# An antibody Fv against a DUF2470 domain-containing protein

Target, from Gammaproteobacteria: MAISQEHLAGIISHMNDDHEDALVLYAHAFVDRKDVTSAKLVDLDRDTITLELADGERLIVPVTAPIETAGDAHKVLVAMVKQGREKLAS

Starting Fv, each chain numbered sequentially: VH: QVQLQQSGAELARPGASVKLSCKATGYSLSLYAIQWVKQRPGQGMEWIGAIDPGFETIRYTQKFKGKATLTADKSSSTAFMQLRSLASEDSAVYYCARRDYHGGKSVLRYWGQGTTLTVSS VL: QAVVTQESALTTSPGETVTLTCRSSTGAVDERNKANWVQEKPDHLFTGLIGGTSYRTPGVPARFSGSLIGDKAALTITGAQTEDEAIYFCALHFSSLFVFGGGTKLTVL

Predicted structure:
């Protein structure tokens, strides 16, 4: 809840610029949307991230730990890559 | 304050390898990728690649695959680039840089001071 | 791989407005290329001026502005000063990679 709009915009830009592969992974691993090949992050809050898919569909993905601060966002999103890889490998 | 401190000048012979370093202070190395750039005298700049220690990803421009190897050590807050099979065209100044994200905009804001590599026979 | 092209050299005078451009071989430059402008002063001093096409880095003088003009990214210096004599590189983002232009040597006489 305590993430400013400026910090939120920075997190969104960072993920979209550098980590689209992670966003696709989250769709595959946490909401079983293995059809997704491209995604953008458009929002996040304490409990979820919101992805926009190539066709404009909005997909809500639960985070695996609460996001209270901007620092939490990075930690949680990094952890979700590892968790998602493990989930998909099993 | 974010700073990128690069290792000192290197003199090497053809065929050798060298490992250049980029120590990051003022933030946790795991939060952002370190970009590597090559500049030869009187020429433009070439983006070599980037290493993201948090997300554990590494990217290279095709020209530098097999030439450059990027690594990072989070405990020393240092990114490294190893260049192998050195030749005269590898003589250059090498920079590390980091992007910053403000208001949803990405900028190559922070630059190291550069490391000069001279390859001579 | 995309080729990014800049003017090799431009000359201006103190107080004049000068515009540097940045073209992509793959098509029109737009916001997805997140154009960056980096200034190199003597002794390898690099400063990131502009990112995301138009965002000016904190501390960069207001006379520097970034934009899209036609099919190109542009860096405009409004009221050039003698200390602006430098080499200016643009960098364009293509997917997960940056490509730099060859740099524009700006002379301020």
């Amino acid at each position: 809840m305590a993430i400013s709009q400026e910090h939120l915009a920075g997190i969104i830009s960072h993920m979209n610029d550098d980590h689209e592969d992670a966003l696709v992974l989250y769709a595959h691993a946490f909401v079983d949307r293995k059809d997704v090949t491209s995604a953008k992050l458009v929002d996040l809050d304490r409990d979820t991230i919101t992805l926009e898919l190539a066709d404009g569909e909005r997909l809500i993905v639960p985070v695996t730990a609460p996001i209270e601060t901007a620092g939490d966002a990075h930690k949680v999103l990094v952890a979700m890559v590892k968790q998602g890889r493990e989930k998909l490998a099993s | 304050q974010v700073q990128l401190q690069q290792s000192g000048a290197e003199l090497a012979r053809p065929g050798a390898s060298v490992k250049l370093s980029c120590k990051a202070t003022g933030y946790s190395l795991s939060l952002y990728a370190i970009q590597w750039v090559k500049q030869r005298p009187g020429q433009g700049m070439e983006w070599i690649g980037a290493i993201d220690p948090g997300f554990e990803t590494i990217r290279y421009t095709q020209k530098f695959k097999g030439k450059a190897t990027l690594t990072a050590d989070k405990s020393s807050s240092t990114a490294f680039m190893q260049l192998r099979s050195l030749a005269s065209e590898d003589s250059a100044v090498y920079y590390c840089a980091r992007r910053d994200y403000h208001g949803g905009k990405s900028v190559l804001r922070y630059w190291g001071q550069g490391t000069t590599l001279t390859v001579s026979s | 791989q995309a080729v990014v092209t800049q003017e090799s050299a431009l000359t201006t005078s103190p107080g004049e407005t000068v515009t540097l451009t940045c073209r992509s071989s793959t098509g029109a430059v737009d916001e997805r290329n997140k154009a960056n402008w980096v200034q190199e002063k003597p002794d390898h001093l690099f400063t990131g001026l502009i990112g995301g096409t138009s965002y000016r880095t904190p501390g960069v003088p207001a006379r520097f502005s970034g934009s899209l003009i036609g099919d190109k990214a542009a860096l405009t210096i409004t009221g050039a000063q003698t200390e602006d004599e430098a080499i200016y590189f643009c960098a364009l983002h293509f997917s997960s990679l940056f490509v730099f232009g060859g740099g524009t040597k700006l002379t301020v006489l």

All structures here are modelled, so every effect on binding is a prediction rather than a measurement.

## CDR1, CDR2 and neighbouring loops

Q: Round 1 puts aspartate in place of VH Ser30 and glycine in place of VH Leu31. What happens?

A: Predicted binding is weaker, so the starting design remains the parent, the best design so far. Ser30's backbone hydrogen-bonded to target His74 and Leu31 packed against it; their replacements only graze it. New bonds to target Arg85 apparently do not compensate.

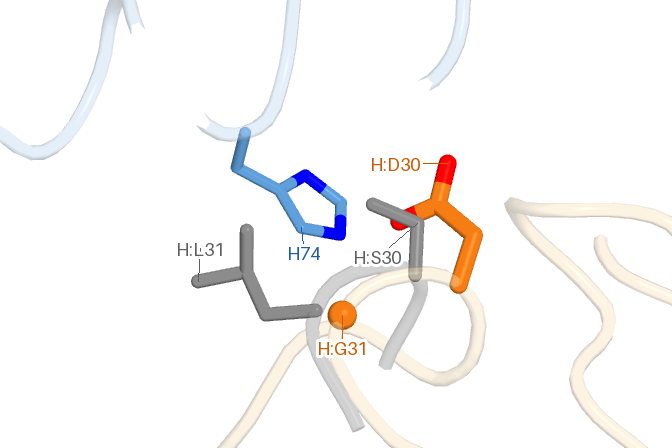
VH Ser30 to aspartate and Leu31 to glycine near target His74, with old side chains gray, new ones orange and target residues blue. The close-ups each come from a single predicted structure, whose polar contacts are dashed; the text goes by what most predictions agree on, which may be fewer bonds.

Q: What about valine in place of VH Thr57, with lysine in place of VL His93?

A: Predicted binding is stronger, and this becomes the parent. His93 only brushed target Asp17, whereas the longer lysine hydrogen-bonds to its backbone. VH Arg59 gains a bond to target Asp18's backbone. Val57 makes no steady contact, though its contribution cannot be separated.

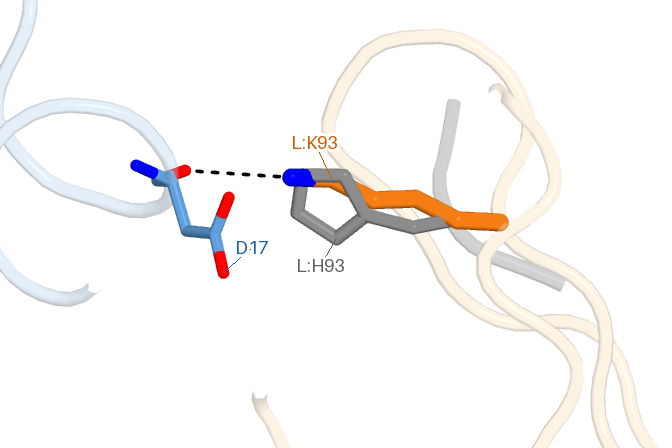
VL His93 to lysine, with target Asp17.

Q: Round 3 tries proline in place of VH Tyr32, leucine for Asp52, tyrosine for Phe55 and asparagine for Gly104. How does it fare?

A: Predicted binding is far weaker, and the parent stays. The old residues contacted target His14, His19, a hydrophobic patch (Met15, Leu77, Val78, Val81) and Ser13. The variant has no reliable pose, so no single substitution can be blamed.

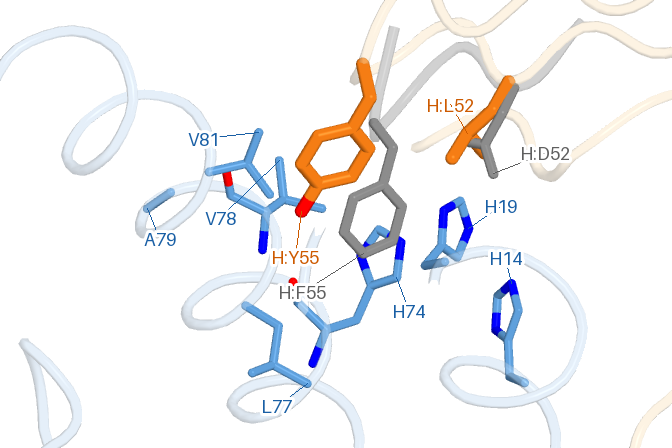
VH Phe55 to tyrosine and Asp52 to leucine, overlaid on the parent's pose near target His14, His19 and Val78.

Q: Round 4 places arginine at VH Leu31, glutamate at VH Lys105, aspartate at VH Arg109 and proline at VL Ser96. What follows?

A: The predicted binding grows stronger, and all four are carried forward. Arg31 packs on target His74 as leucine did, and the others make little or no contact. The gains appear in VH CDR2: Asp52 hydrogen-bonds to target His14, Phe55 packs on it, and Val57 meets target His19. VH Tyr32 and Gly104 give up their holds on target His14 and Ser13. The benefit may be indirect.

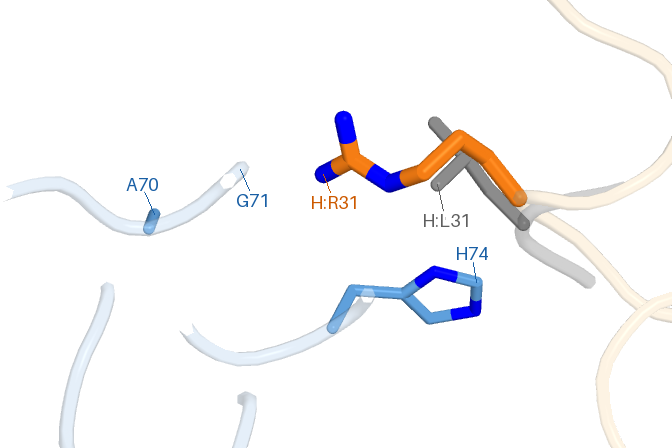
VH Leu31 to arginine, with target Ala70, Gly71 and His74.

## Around target Asp17 and Asp18

Q: Suppose isoleucine goes in place of VH Ala33 and histidine in place of VL Lys34?

A: Predicted binding is weaker; the parent is kept. Histidine, shorter and mostly uncharged, loses Lys34's salt bridge to target Asp17, and VL Lys93 loses its bridge to target Asp18. Ile33 merely skims the target. Lost charge pairing plausibly matters, although VH Arg99 picks up target Asp18.

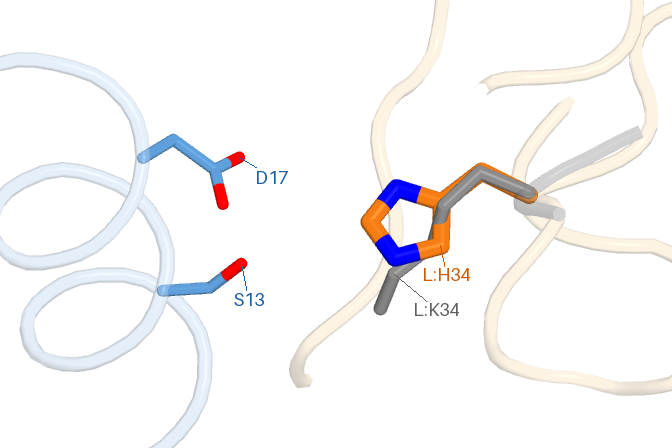
VL Lys34 to histidine near target Ser13 and Asp17, with the parent overlaid on the new pose.

Q: And isoleucine in place of VH Ala33 with glycine in place of VL Ser95?

A: This pair gives weaker predicted binding and is dropped. Ile33 presses on target Asp18, where alanine made no steady contact, and VL position 95 has no stable contact either way. Hydrophobic bulk may suit that carboxylate poorly, but neither isoleucine round isolates it.

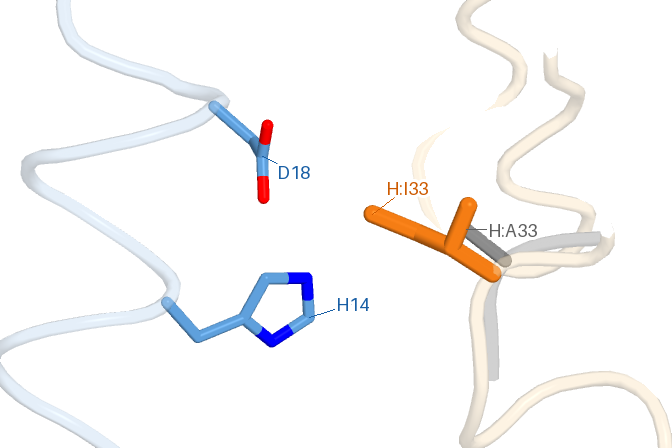
VH Ala33 to isoleucine, with target His14 and Asp18.

## The VH loops across the target helices

Q: Round 7 has glycine in place of VH Arg31 and isoleucine in place of VH His102. What is the result?

A: Predicted binding is weaker, leaving the parent unchanged. Gly31 trades packing on target His74 for a backbone hydrogen bond, and position 102 moves from target Glu6 to His7. VH Asp52 and Phe55 both let go of target His14, which may account for the decline.

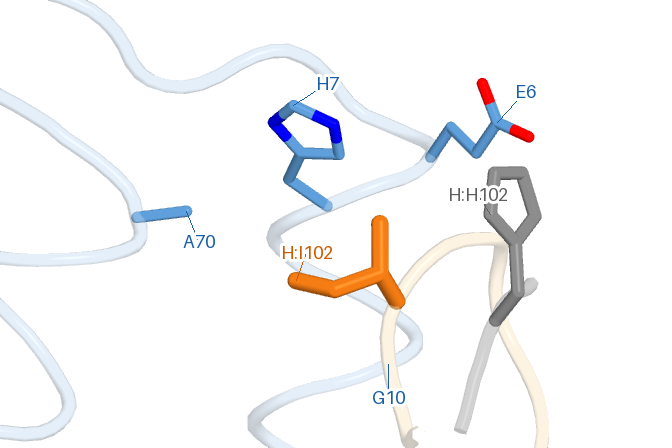
VH His102 to isoleucine, with target Glu6, His7, Gly10 and Ala70.

Q: How does arginine in place of VH Val57 do, alongside methionine in place of VH Tyr101?

A: Far weaker binding is predicted, so neither is kept. Tyr101 lay along target Gly10, Ser13, His14 and Asp17 and hydrogen-bonded to Asp18. Methionine, lacking ring and hydroxyl, packs on target His14 and His74 in a shifted pose. Arg57 leaves target His19 for a salt bridge with Asp21, seemingly a poor exchange.

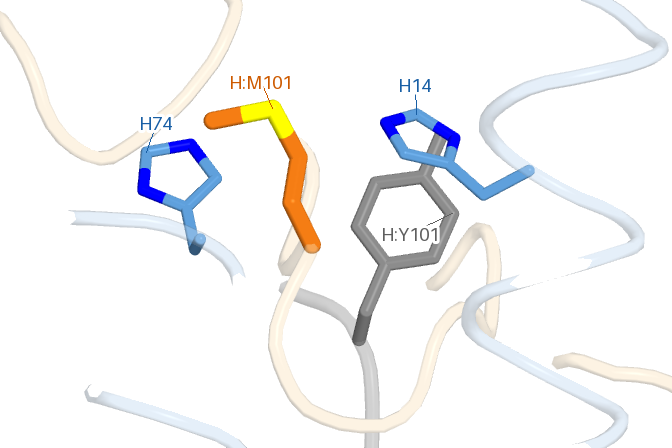
VH Tyr101 to methionine near target His14 and His74, with the parent overlaid on the new pose.

Q: What if methionine replaces VH Phe55 and arginine replaces VH Tyr101?

A: Predicted binding is much weaker, and the parent stands. No trustworthy pose emerges. Phe55 filled the hydrophobic patch beside target His14 and His19, and flexible chains probably cannot reproduce the broad, flat contacts of both rings.

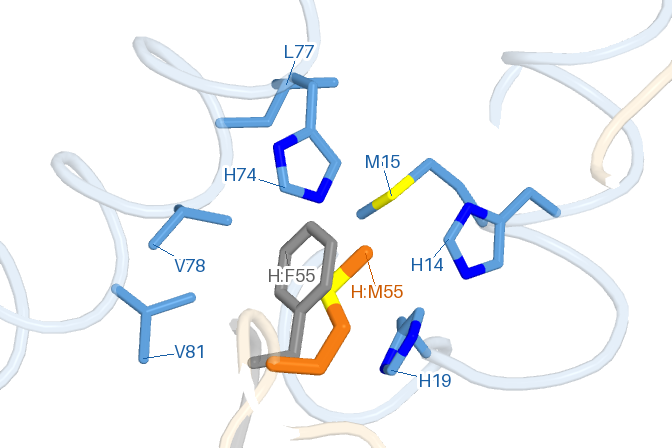
VH Phe55 to methionine, overlaid on the parent's pose near target Met15, His19, Leu77 and Val81.

Q: Round 10 brings leucine in place of VH Gly54, asparagine for VH Gly103, methionine for VH Gly104 and alanine for VL Lys34. What changes?

A: The modelled binding is far weaker, and the set is discarded. No dependable pose is found. Gly103 had a backbone-to-backbone hydrogen bond with target Glu6, and the other glycines lay close to the target. Added side chains may crowd these spots, while alanine cannot form a salt bridge with target Asp17.

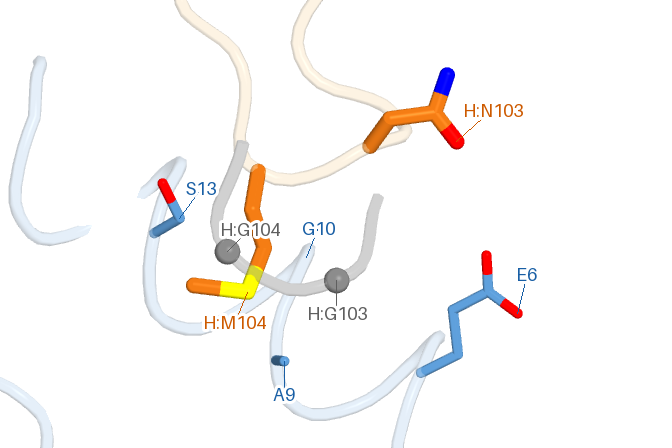
VH Gly104 to methionine and Gly103 to asparagine, with target Glu6, Ala9, Gly10 and Ser13.

Q: What comes of lysine in place of VH Arg31 and glutamate in place of VH Asp52?

A: Predicted binding is about the same, and the parent is retained. Lys31 still packs on target His74, and Glu52 still hydrogen-bonds to target His14 and His19. The longer acid also approaches the like charge of target Asp18, without an evident net cost.

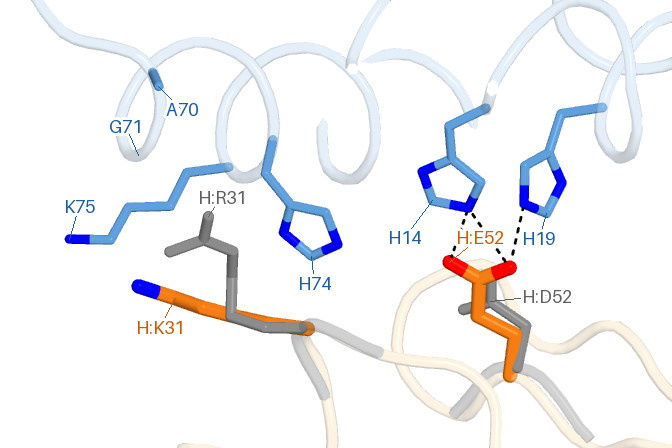
VH Asp52 to glutamate and Arg31 to lysine, with target His14, His19 and His74.

Q: Round 12 uses glutamine in place of VH Phe55 and leucine in place of VH Tyr101. How does it compare?

A: Predicted binding is far weaker, so the parent continues. The pose is too uncertain to read. A polar amide is an unlikely match for the hydrophobic patch, and leucine cannot hydrogen-bond to target Asp18 as tyrosine did.

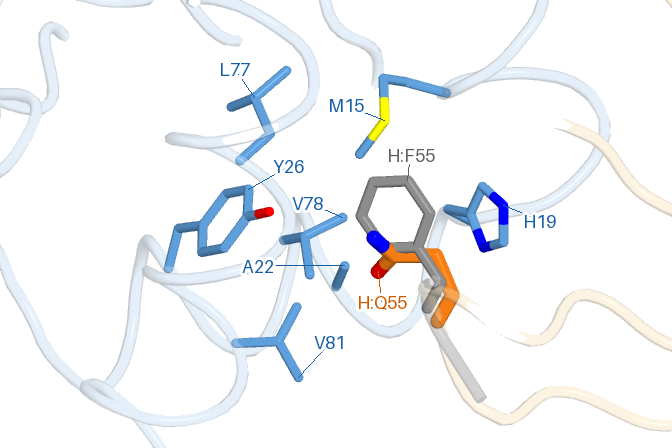
VH Phe55 to glutamine, overlaid on the parent's pose near target Met15, His19, Leu77 and Val78.

Q: What about isoleucine in place of VH Val57 and alanine in place of VH Gly103?

A: The pair makes predicted binding much weaker and is set aside. Ile57 packs on target His19 as valine did. Ala103 touches target Glu6 but loses the backbone hydrogen bond, and both VL lysines lose their salt bridges to target Asp17 and Asp18. Even a methyl group may unseat this loop, though it is not tested alone.

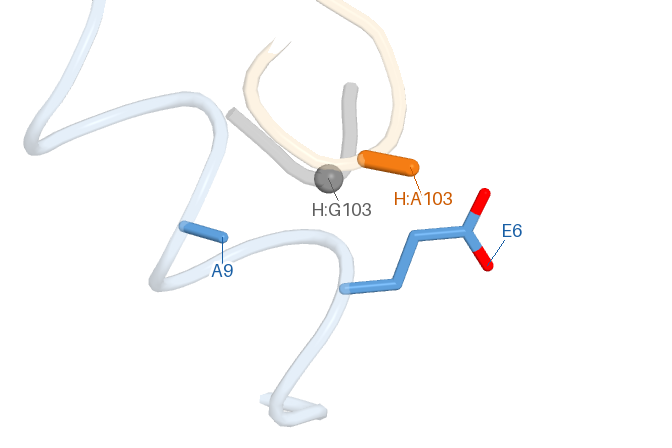
VH Gly103 to alanine, with target Glu6 and Ala9.

Q: Round 14 puts tryptophan in place of VH Phe55 and phenylalanine in place of VH Tyr101. What happens?

A: Predicted binding is weaker, and the parent holds. Both rings keep most of the old packing, perhaps why the loss is milder than with non-aromatic pairs. But Phe101 has no hydroxyl for target Asp18, Trp55 misses target His14, and VH Asp52 loses both target histidines, possibly displaced by the larger ring.

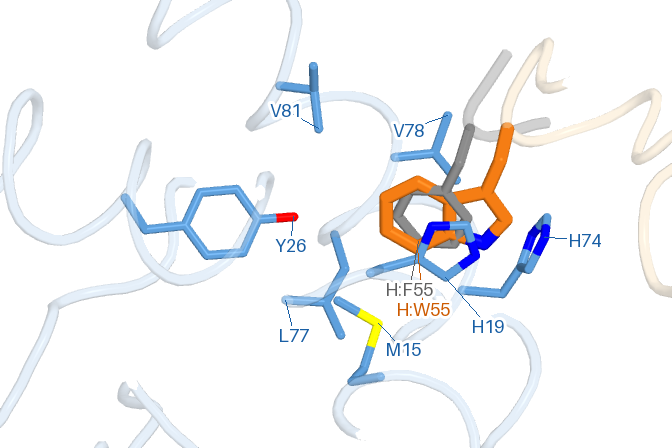
VH Phe55 to tryptophan, with target Met15, His19, Leu77, Val78 and Val81.

Q: And tyrosine in place of VH Arg31, isoleucine for VH His102, phenylalanine for VH Gly103 and leucine for VL Phe98?

A: Weaker binding is predicted; none is adopted. Tyr31 extends packing from target His74 to Lys75, but positions 102 and 103 leave target Glu6 for His7, giving up the backbone bond. VH Asp52 and Phe55 lose target His14. VL position 98 makes no steady contact.

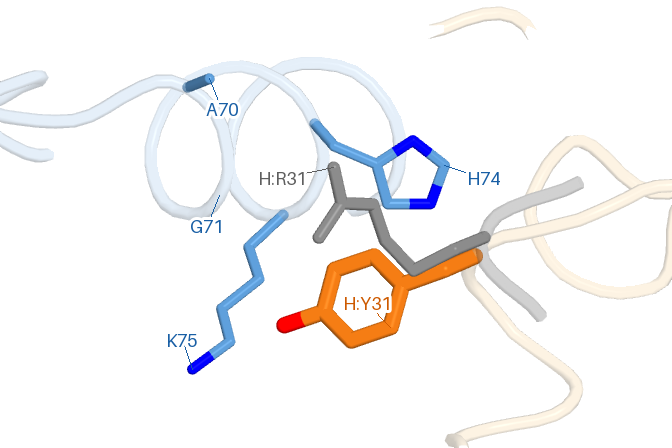
VH Arg31 to tyrosine, with target Ala70, Gly71, His74 and Lys75.

## Target His19 and the CDR3 loops

Q: Round 16 tries serine in place of VH Asp52 and threonine in place of VH Val57. What follows?

A: Predicted binding is far weaker, and the parent remains. Both new residues only brush target His19, where the old ones packed, and Asp52's hydrogen bonds to target His14 and His19 vanish. Since glutamate kept those bonds, a carboxylate's reach and charge probably matter.

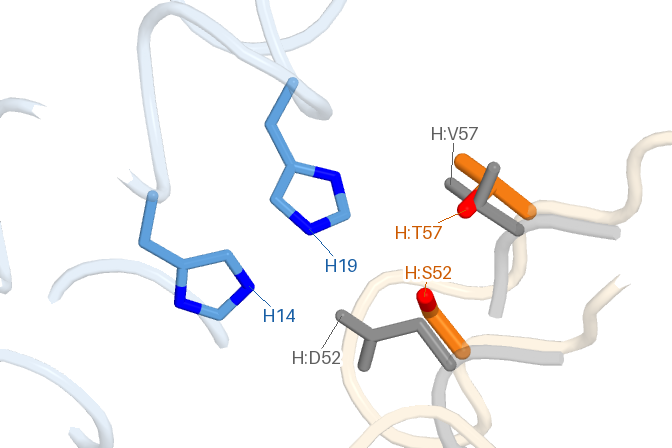
VH Asp52 to serine and Val57 to threonine, with target His14 and His19.

Q: What does leucine do in place of both VH Arg99 and VL Phe98?

A: Predicted binding is stronger, making this the new parent. Neither position steadily touches the target before or after. Yet VH Tyr101 gains a hydrogen bond to target Asp17 and both VL lysines pack against that aspartate, while VH His102 leaves target Glu6. The leucines may help their neighbours settle.

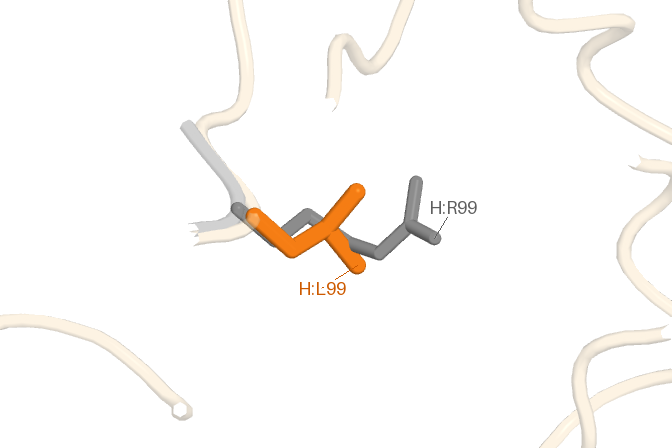
VH Arg99 to leucine, with no target residue close enough to draw.

Q: Round 18 has lysine in place of VH Arg31, valine for VH Tyr101, alanine for VH Gly103 and serine for VL Pro96. How does it fare?

A: Predicted binding is much weaker, so the parent stays. Val101 reaches only target His14, losing tyrosine's bonds to Asp17 and Asp18, and Ala103 again forfeits the backbone bond to target Glu6. Lys31 keeps target His74 and Ser96 remains marginal, which suggests the VH CDR3 substitutions are responsible.

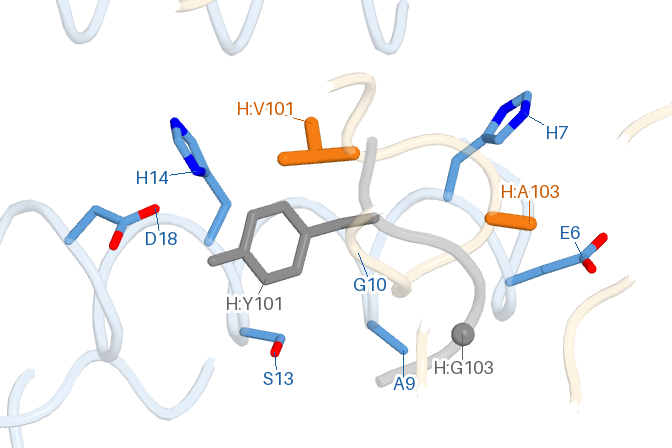
VH Tyr101 to valine and Gly103 to alanine, with target Glu6, Ser13, His14 and Asp18.

## What the target asks of a binder

The best design comes from round 17, with far stronger predicted binding than the start. It carries VH Arg31, Val57, Leu99, Glu105 and Asp109, and VL Lys93, Pro96 and Leu98.

Its sequence: VH: QVQLQQSGAELARPGASVKLSCKATGYSLSRYAIQWVKQRPGQGMEWIGAIDPGFEVIRYTQKFKGKATLTADKSSSTAFMQLRSLASEDSAVYYCARLDYHGGESVLDYWGQGTTLTVSS VL: QAVVTQESALTTSPGETVTLTCRSSTGAVDERNKANWVQEKPDHLFTGLIGGTSYRTPGVPARFSGSLIGDKAALTITGAQTEDEAIYFCALKFSPLLVFGGGTKLTVL

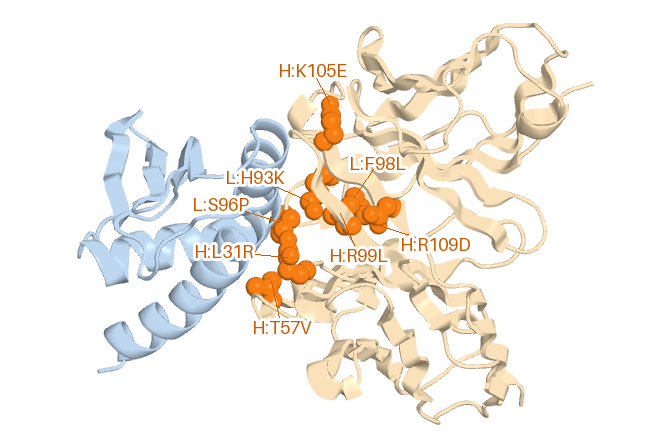
The final complex, target pale blue and binder pale orange, with side chains that differ from the start as orange spheres.

Substitutions always came in groups, so individual preferences are inferred. The predictions favor phenylalanine at VH 55 for the target's Met15, Leu77, Val78 and Val81 patch, and tyrosine at VH 101, its ring along the helix and its hydroxyl at target Asp17 and Asp18. They favor lysines at VL 34 and 93 for those same aspartates, and a carboxylate at VH 52 for target His14 and His19. Glycine at VH 103 suits the backbone bond to target Glu6, and arginine or lysine at VH 31 packs on target His74.

The predictions argue against replacing the two rings, adding a side chain at VH 103, shortening VH 52, or putting bulk at VH 33. They also give no support to gaining a new salt bridge at the expense of these central contacts.